The target is a DUF2019 domain-containing protein from Thermogutta sp., and the sequence used here may be a single domain of it.

Target sequence: MEINDLEKLVQDYRTAALQTGLWNDAENANQAHDRLHKLYKILRTTPEGQEAISRLMADSDPYVRLWAASHSLFWKPDDARKVLEQIAACGGLLGFDAEMVLKEFDAGRLTFDY

The site centres on a helix carrying the exposed hydrophobic residues Leu93, Phe96, Met100 and Val101 alongside charged Asp97, Lys103 and Glu104. Trp23, Asn30, Trp67 and the tail from Arg109 to Tyr114 surround it. The binder is a 92-residue, three-helix miniprotein.

Starting binder: SEEEKLQLAIDAQKYKLLQMNSGDISEEELEARARELAYEYLRAAAEEQQGILDANAELPPEELAEVKKQTEEAVISNLEAYRDAYEAYLNQ

The two are predicted to dock like this:
Amino acid sequence: MEINDLEKLVQDYRTAALQTGLWNDAENANQAHDRLHKLYKILRTTPEGQEAISRLMADSDPYVRLWAASHSLFWKPDDARKVLEQIAACGGLLGFDAEMVLKEFDAGRLTFDY
Amino acid sequence: SEEEKLQLAIDAQKYKLLQMNSGDISEEELEARARELAYEYLRAAAEEQQGILDANAELPPEELAEVKKQTEEAVISNLEAYRDAYEAYLNQ
Repeated sequence: MEINDLEKLVQDYRTAALQTGLWNDAENANQAHDRLHKLYKILRTTPEGQEAISRLMADSDPYVRLWAASHSLFWKPDDARKVLEQIAACGGLLGFDAEMVLKEFDAGRLTFDY
Repeated sequence: SEEEKLQLAIDAQKYKLLQMNSGDISEEELEARARELAYEYLRAAAEEQQGILDANAELPPEELAEVKKQTEEAVISNLEAYRDAYEAYLNQ
């Protein structure tokens, strides 16, 4: 995968993840979920794509951190769990989502294969 | 409308669970898990709204009522987004 292609895919991933948290635009949030999933399916196929997602676990935006950690569970489970636990400890609706991801992962049900 | 809100929350959790799982979940299990998660989601949303209202407690009553309305509308809009995504998923 060329570096310019990777950088664009990662930026698109970050933008889509951030847009899933936009509460005032339901149609955009649906489209953001679709784009994020498609970008995840592409990026997960290479080590550089996986690492690019995992670096976003340190992003300033909590929705970006949530998605990056949720996806990184499959290749960096120890690091991803710590991030999800930190988000869960903050509570609120985002914390609810982080707890749900952890519960599904711990039960062996988490796949993101659709 | 409280029943409608609960049904929106249930559908939203079904969508989230289907996005996370491989699809081996039975319809009965999906409904049961989604219903439990819907109650938890609505409780978490109410707690978050109360926190926002508490942080804005010094606002005039009319402005505080607007904050409350906006936070309620945000929860509903989020649930409707998930419900719409769920219906689109089912129609694929």

All structures and binding effects here are computed, and no binder has been made or tested. Each mutant is built on the baseline, the best design up to that point, and compared with it. Mutations are always in the binder.

The first mutant combines Tyr41Phe and Ala74Asp. Tyr41, in helix 2, rests on target Leu93 and Phe96, while Ala74, in helix 3, has no steady target contact. The pair is predicted to perform better than the starting design and becomes the baseline. Phe41 keeps the same partners, Asp74 makes no lasting contact, and binder Tyr15 gains a hydrogen bond to target Asn30. Removing a hydroxyl may suit this hydrophobic patch, but neither mutation can be credited alone.

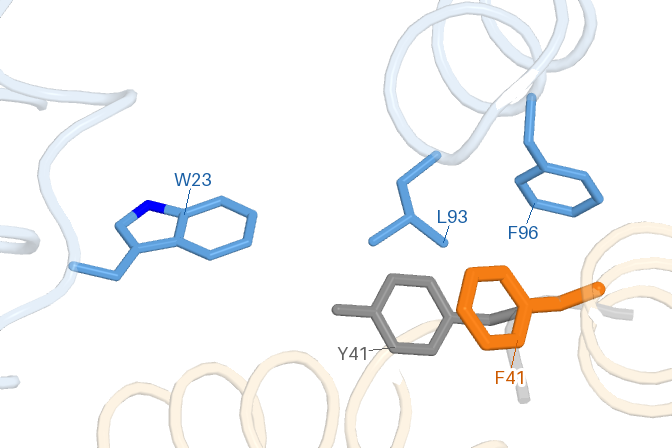
Tyr41Phe near target Trp23, Leu93 and Phe96, with the old side chain gray, the new one orange and target residues blue. Each close-up shows one of several predicted models, with close polar atoms joined by dashes; some don't hold up in repeat predictions, and the text doesn't count them.

Ala85Asp changes a helix 3 residue whose backbone hydrogen-bonds to target Asn30. According to the model, it likely diminishes binding. Asp85 lies against Asn30 without that bond, and packing is lost between binder Tyr15 and Asn30 and between binder Tyr82 and target Trp23. A larger, charged side chain may keep the helix from sitting close.

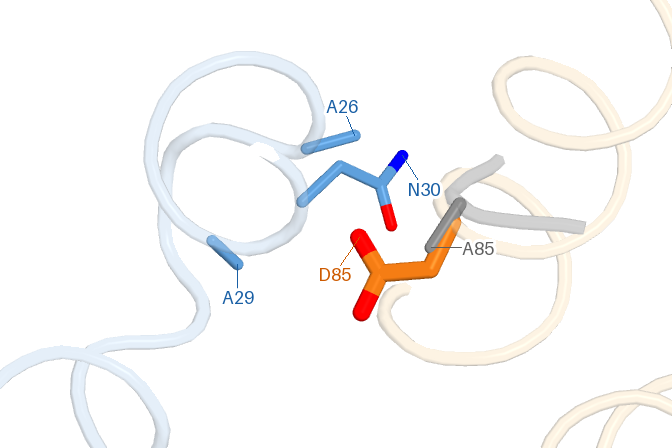
Ala85Asp beside target Ala26, Ala29 and Asn30.

Asn91Gln lengthens a side chain at the end of helix 3 that has no steady contact with the target. With it in place, the binder is predicted to match the baseline, which stays unchanged. Gln91 also stays clear of the target, so a conservative swap here presumably matters little.

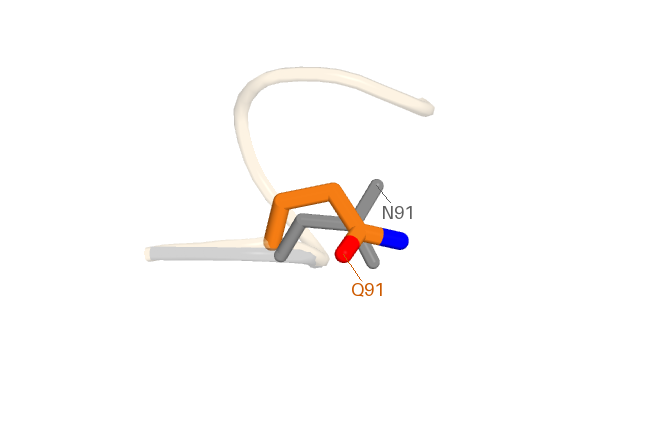
Asn91Gln, with no target residue close enough to draw.

Ser22Gly falls in the loop after helix 1, where the serine only grazes target Thr111. In its presence, predicted binding is enhanced, and this mutant becomes the baseline. Gly22 merely brushes target Tyr114, but nearby binder residues gain packing: Lys16 on target Asp97, Gln19 on Trp67 and Met20 on Val101. Glycine allows backbone angles that other residues resist, which may let the end of helix 1 settle into the site.

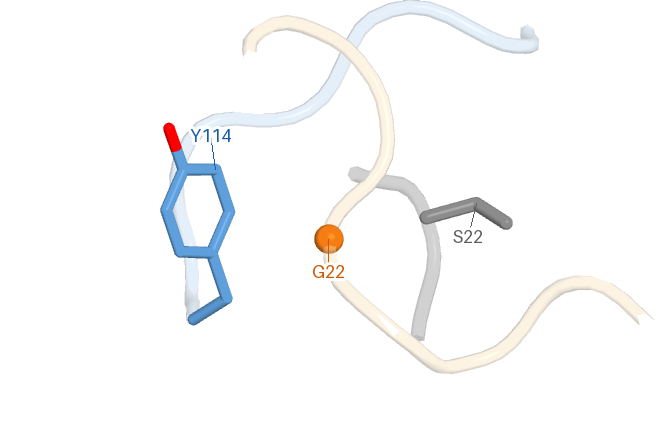
Ser22Gly near target Tyr114, with the old binder laid onto the new pose.

Arg33Asp reverses a charge in helix 2. The arginine forms a salt bridge with target Glu104 but also lies against the like-charged target Arg109. The mutation probably makes no difference to predicted binding and is not kept. Asp33 hardly reaches Arg109, so losing the attraction and the repulsion together may roughly cancel.

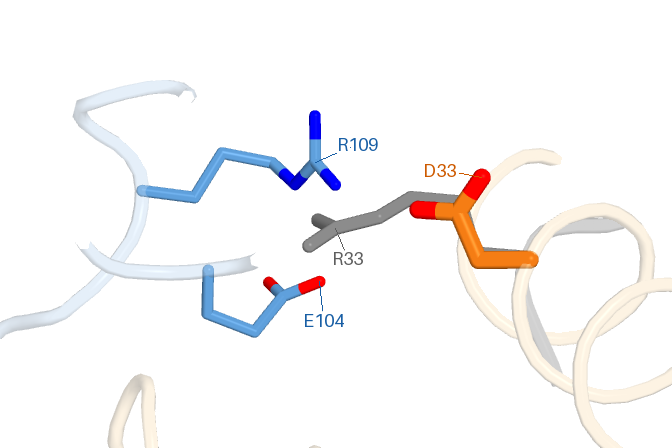
Arg33Asp with target Glu104 and Arg109.

Leu37Pro replaces a helix 2 leucine that sits on target Met100. Against the target, this mutant is predicted to perform worse than the baseline. Pro37 touches both Phe96 and Met100, so lost local contact is not the explanation. Proline lacks the amide hydrogen that a helix needs, and it likely strains helix 2.

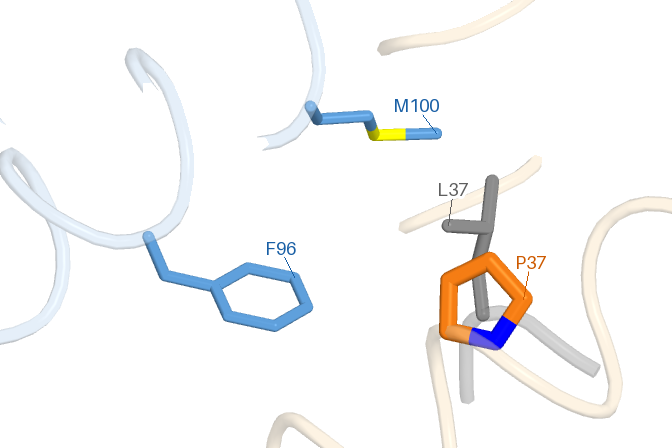
Leu37Pro against target Phe96 and Met100.

The next mutant pairs Asp74Ala with Ala85Asp. Asp74 has no steady target contact, and the backbone of Ala85 bonds to target Asn30. The model suggests that the pair diminishes binding. Ala74 skims target Trp23 and Asp85 hydrogen-bonds to Asn30, but binder Tyr82 loses its packing on Trp23 and its bond to target Asp97. Ala85Asp was already unfavorable alone, so this says little about position 74.

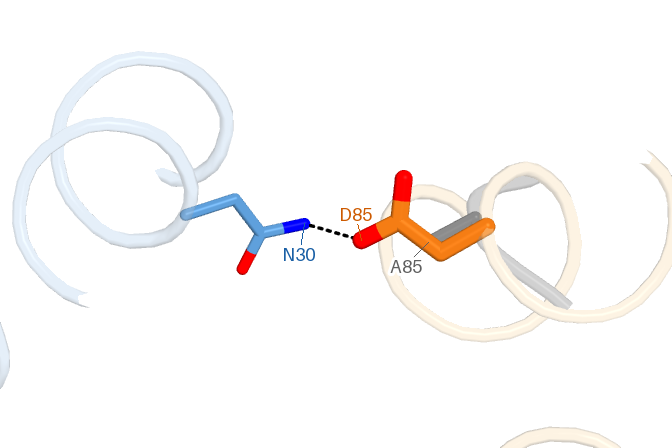
Ala85Asp beside target Asn30, with the old binder laid onto the new pose.

Ala81Ile enlarges a helix 3 residue that rests on target Trp23. With it in place, the binder appears in the model to match the baseline, and alanine is retained. Ile81 still meets Trp23, and binder Ala85 gains contact with target Ala26, while binder Tyr82 loses its bond to target Asp97. There seems to be room for the bulk, but no net reward.

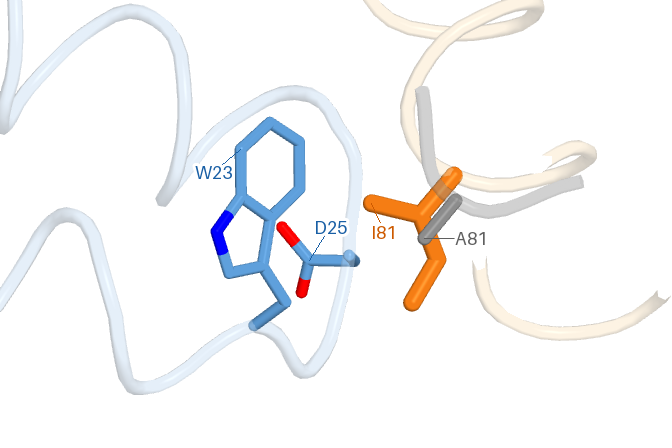
Ala81Ile near target Trp23 and Asp25.

Ala44Phe puts an aromatic ring in helix 2, where the alanine scarcely reaches target Phe96. Computed binding appears enhanced, and the mutation joins the baseline. Phe44 lies across target Gly92, Leu93 and Phe96, one helical turn from binder Phe41. It likely buries hydrophobic surface that alanine is too short to cover.

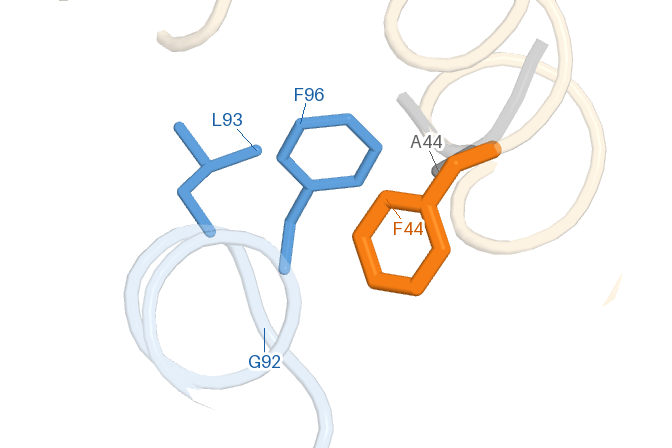
Ala44Phe against target Gly92, Leu93 and Phe96.

Gly22Ser restores the original loop residue in place of a glycine that lightly touches target Tyr114. The model indicates that it probably impairs binding. Ser22 makes only glancing contact with target Thr111 and Tyr114. The contacts explain little, which fits the idea that backbone freedom matters here.

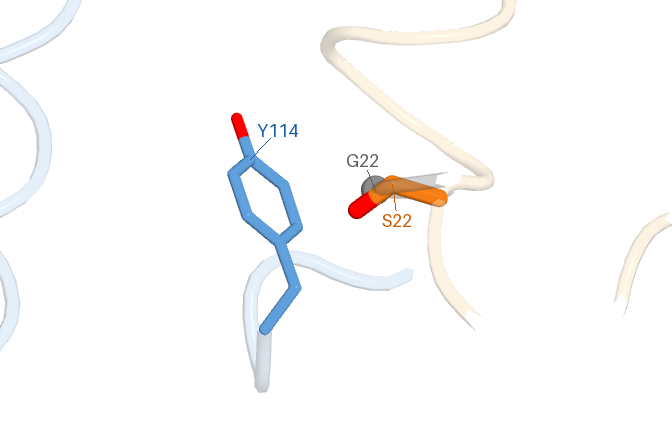
Gly22Ser near target Tyr114.

Gly22Asn and Leu37Lys come together, replacing the glycine near target Tyr114 and the leucine on target Met100. This mutant is predicted to perform far worse than the baseline. Asn22 packs against Tyr114, while Lys37 gives up Met100 and brings a positive charge close to target Lys103. Repulsion, lost hydrophobic cover and a stiffer loop could all contribute, and their shares cannot be separated.

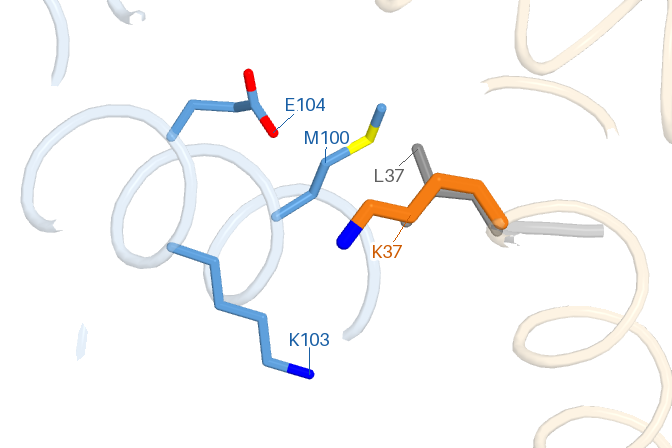
Leu37Lys near target Met100, Lys103 and Glu104.

Met20Gly removes a side chain at the end of helix 1. The methionine nestles among target Met100, Val101, Glu104 and Leu110, and its backbone hydrogen-bonds to that of target Thr111. From what the model says, the mutation likely diminishes binding. Gly20 keeps only the backbone bond, and binder Leu17 and Phe44 lose target Met100 and Leu93, respectively. Emptying this largely hydrophobic pocket seems to loosen the wider interface.

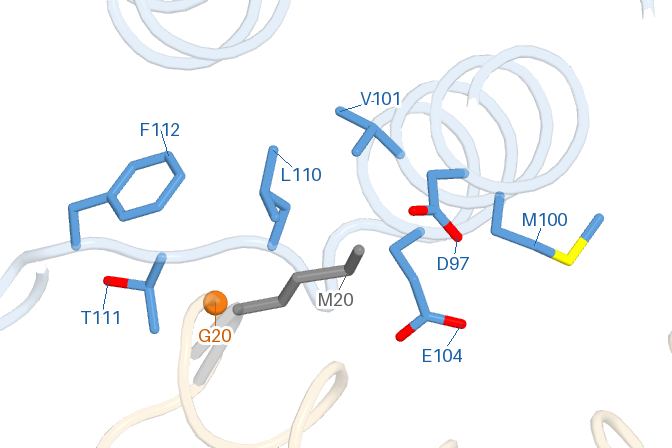
Met20Gly among target Met100, Val101, Glu104, Leu110 and Thr111.

Lys16Arg is combined with Ala85Gly. Lys16, in helix 1, forms a salt bridge with target Asp97 and packs against it and Met100, while Ala85 bonds to target Asn30. With both in place, the binder is predicted to underperform the baseline. Arg16 keeps the salt bridge and the Met100 contact, but Gly85 hardly meets Asn30, and binder Tyr15 loses Asn30 altogether. Glycine may make helix 3 too flexible, though arginine could share the blame.

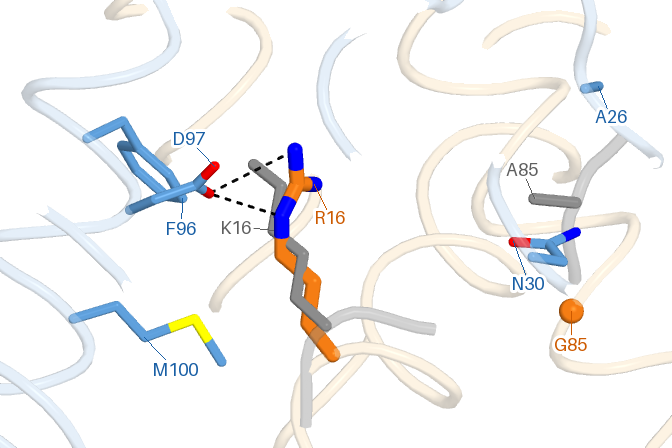
Lys16Arg and Ala85Gly with target Ala26, Asn30, Phe96, Asp97 and Met100.

Asp84Tyr changes a helix 3 residue that just grazes target Ala26. In its presence, modelled binding appears diminished. Tyr84 packs against Ala26, while binder Gln19 loses target Trp67. The contacts offer no clear cause, though an alanine at the rim gives a large ring little to bury itself against.

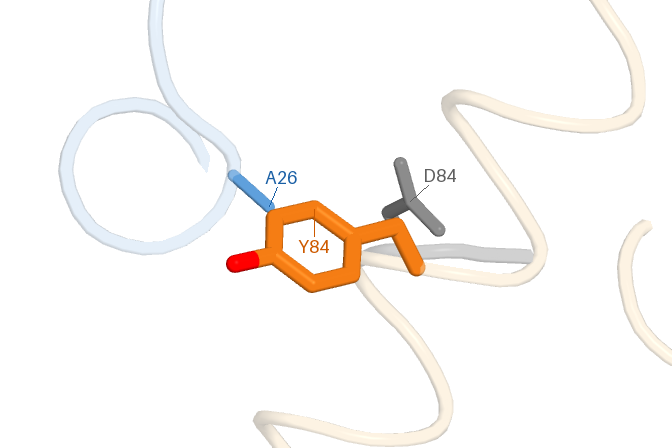
Asp84Tyr beside target Ala26.

Ala85Glu places a longer acid at the position whose backbone bonds to target Asn30. It probably impairs binding, by the model's estimate. Glu85 lies against Asn30 without the bond, and binder Tyr82 again loses target Trp23. As with aspartate, crowding is a plausible cause, and nearby target Asp34 may also disfavor a negative charge.

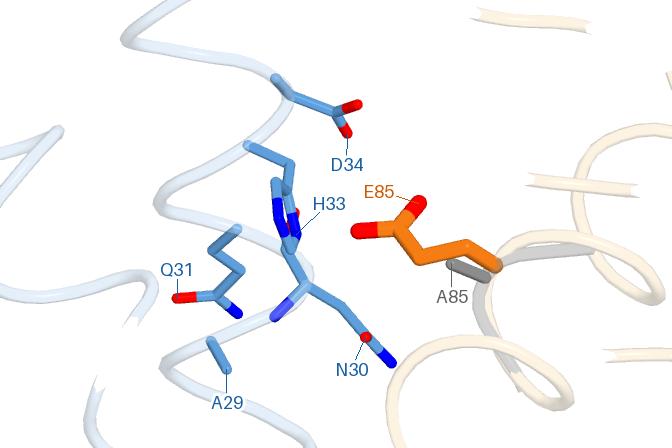
Ala85Glu near target Ala29, Asn30, His33 and Asp34, with the old binder laid onto the new pose.

Met20Arg puts a charge in place of the methionine held by target Met100, Val101, Glu104 and Leu110. The mutant is predicted to perform worse than the baseline. Arg20 keeps Val101, Leu110 and the backbone bond to Thr111, and adds a salt bridge with target Asp97. However, binder positions 16, 17 and 20 all lose Met100, and the new ion pair apparently cannot repay that packing.

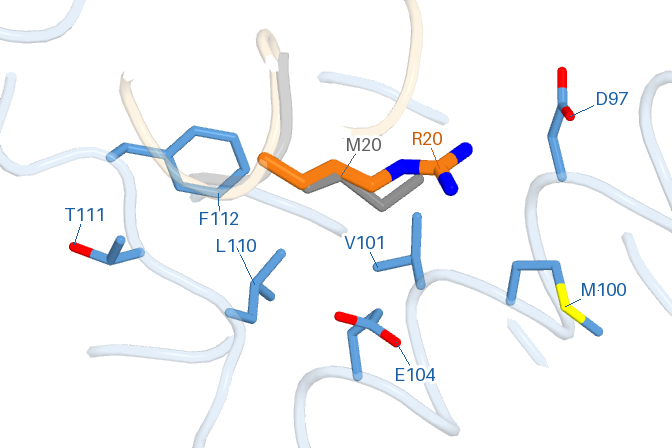
Met20Arg among target Asp97, Met100, Val101, Leu110 and Thr111.

Met20Tyr is paired with Asn78Val. Met20 fills the pocket by target Met100, Val101 and Leu110, and Asn78, in helix 3, touches target Leu93. The model suggests that the pair greatly diminishes binding. Tyr20 stays in the pocket and reaches target Trp67 and Phe112, and Val78 keeps Leu93. Yet binder Phe44 loses Leu93, and binder Glu48 loses its bond to the backbone of target Gly92. The rigid ring may shift the binder, or valine, a poor helix former, may disturb helix 3; neither is isolated.

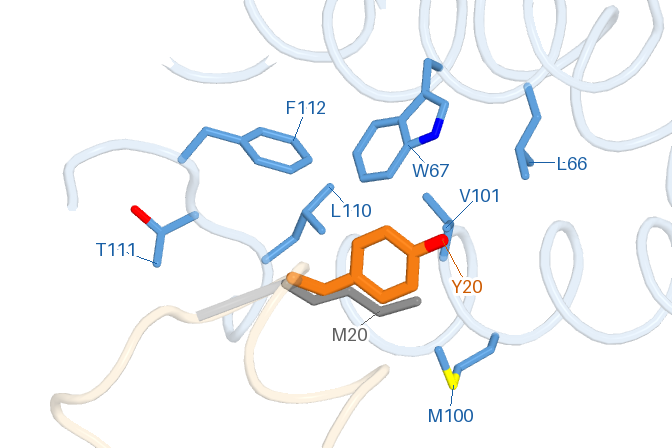
Met20Tyr among target Trp67, Met100, Val101, Leu110 and Phe112.

Gly22Val adds a branched side chain to the loop glycine that brushes target Tyr114. With it in place, the binder is predicted to underperform the baseline. Val22 packs against Tyr114 and binder Tyr15 gains target His33, but binder Gln19, Met20 and Phe44 lose target Trp67, Glu104 and Leu93, respectively. A restricted loop likely seats the binder less well despite the added contacts.

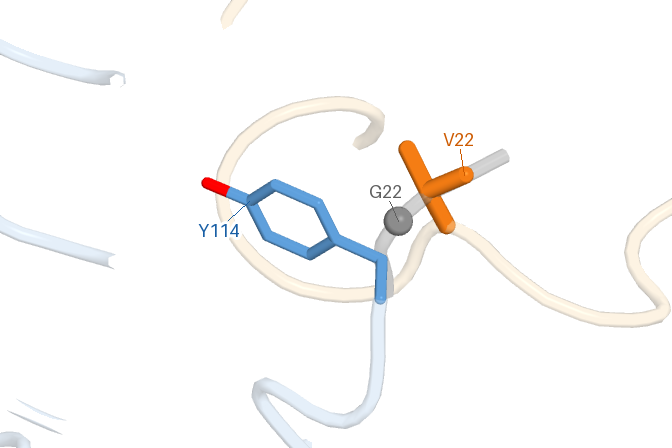
Gly22Val against target Tyr114.

The best design overall carries Ser22Gly, Tyr41Phe, Ala44Phe and Ala74Asp. It is predicted to bind far better than the starting design, and its interface is modelled with confidence.

Final binder: SEEEKLQLAIDAQKYKLLQMNGGDISEEELEARARELAYEFLRFAAEEQQGILDANAELPPEELAEVKKQTEEDVISNLEAYRDAYEAYLNQ

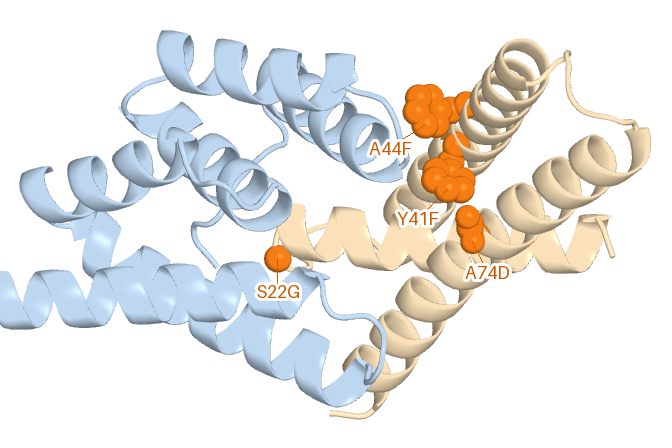
The final complex, with the target pale blue, the binder pale orange and the side chains that differ from the start as orange spheres.

For this target, the predictions favor hydrophobic cover along the central helix. Phenylalanines at binder positions 41 and 44 cover target Leu93 and Phe96, with the clearer evidence for 44, and Leu17 and Leu37 cover target Met100. Position 20 does best with methionine, a flexible, uncharged chain that fills the pocket by target Val101 and Leu110. Position 22 favors glycine, and position 85 favors alanine next to target Asn30.

Polar contacts frame this core in the model: binder Lys16 with target Asp97, Glu40 with Lys103, Tyr15 with Asn30 and Tyr82 with Asp97. Their separate contributions are untested. Binder positions 33, 81 and 91 tolerate the substitutions tried.

The predictions disfavor proline at 37, acids at 85, tyrosine at 84, side chains at 22, and an empty or charged position 20. A positive charge beside target Lys103 is also suspect. An added contact is not enough to improve predicted binding, especially when it costs packing elsewhere.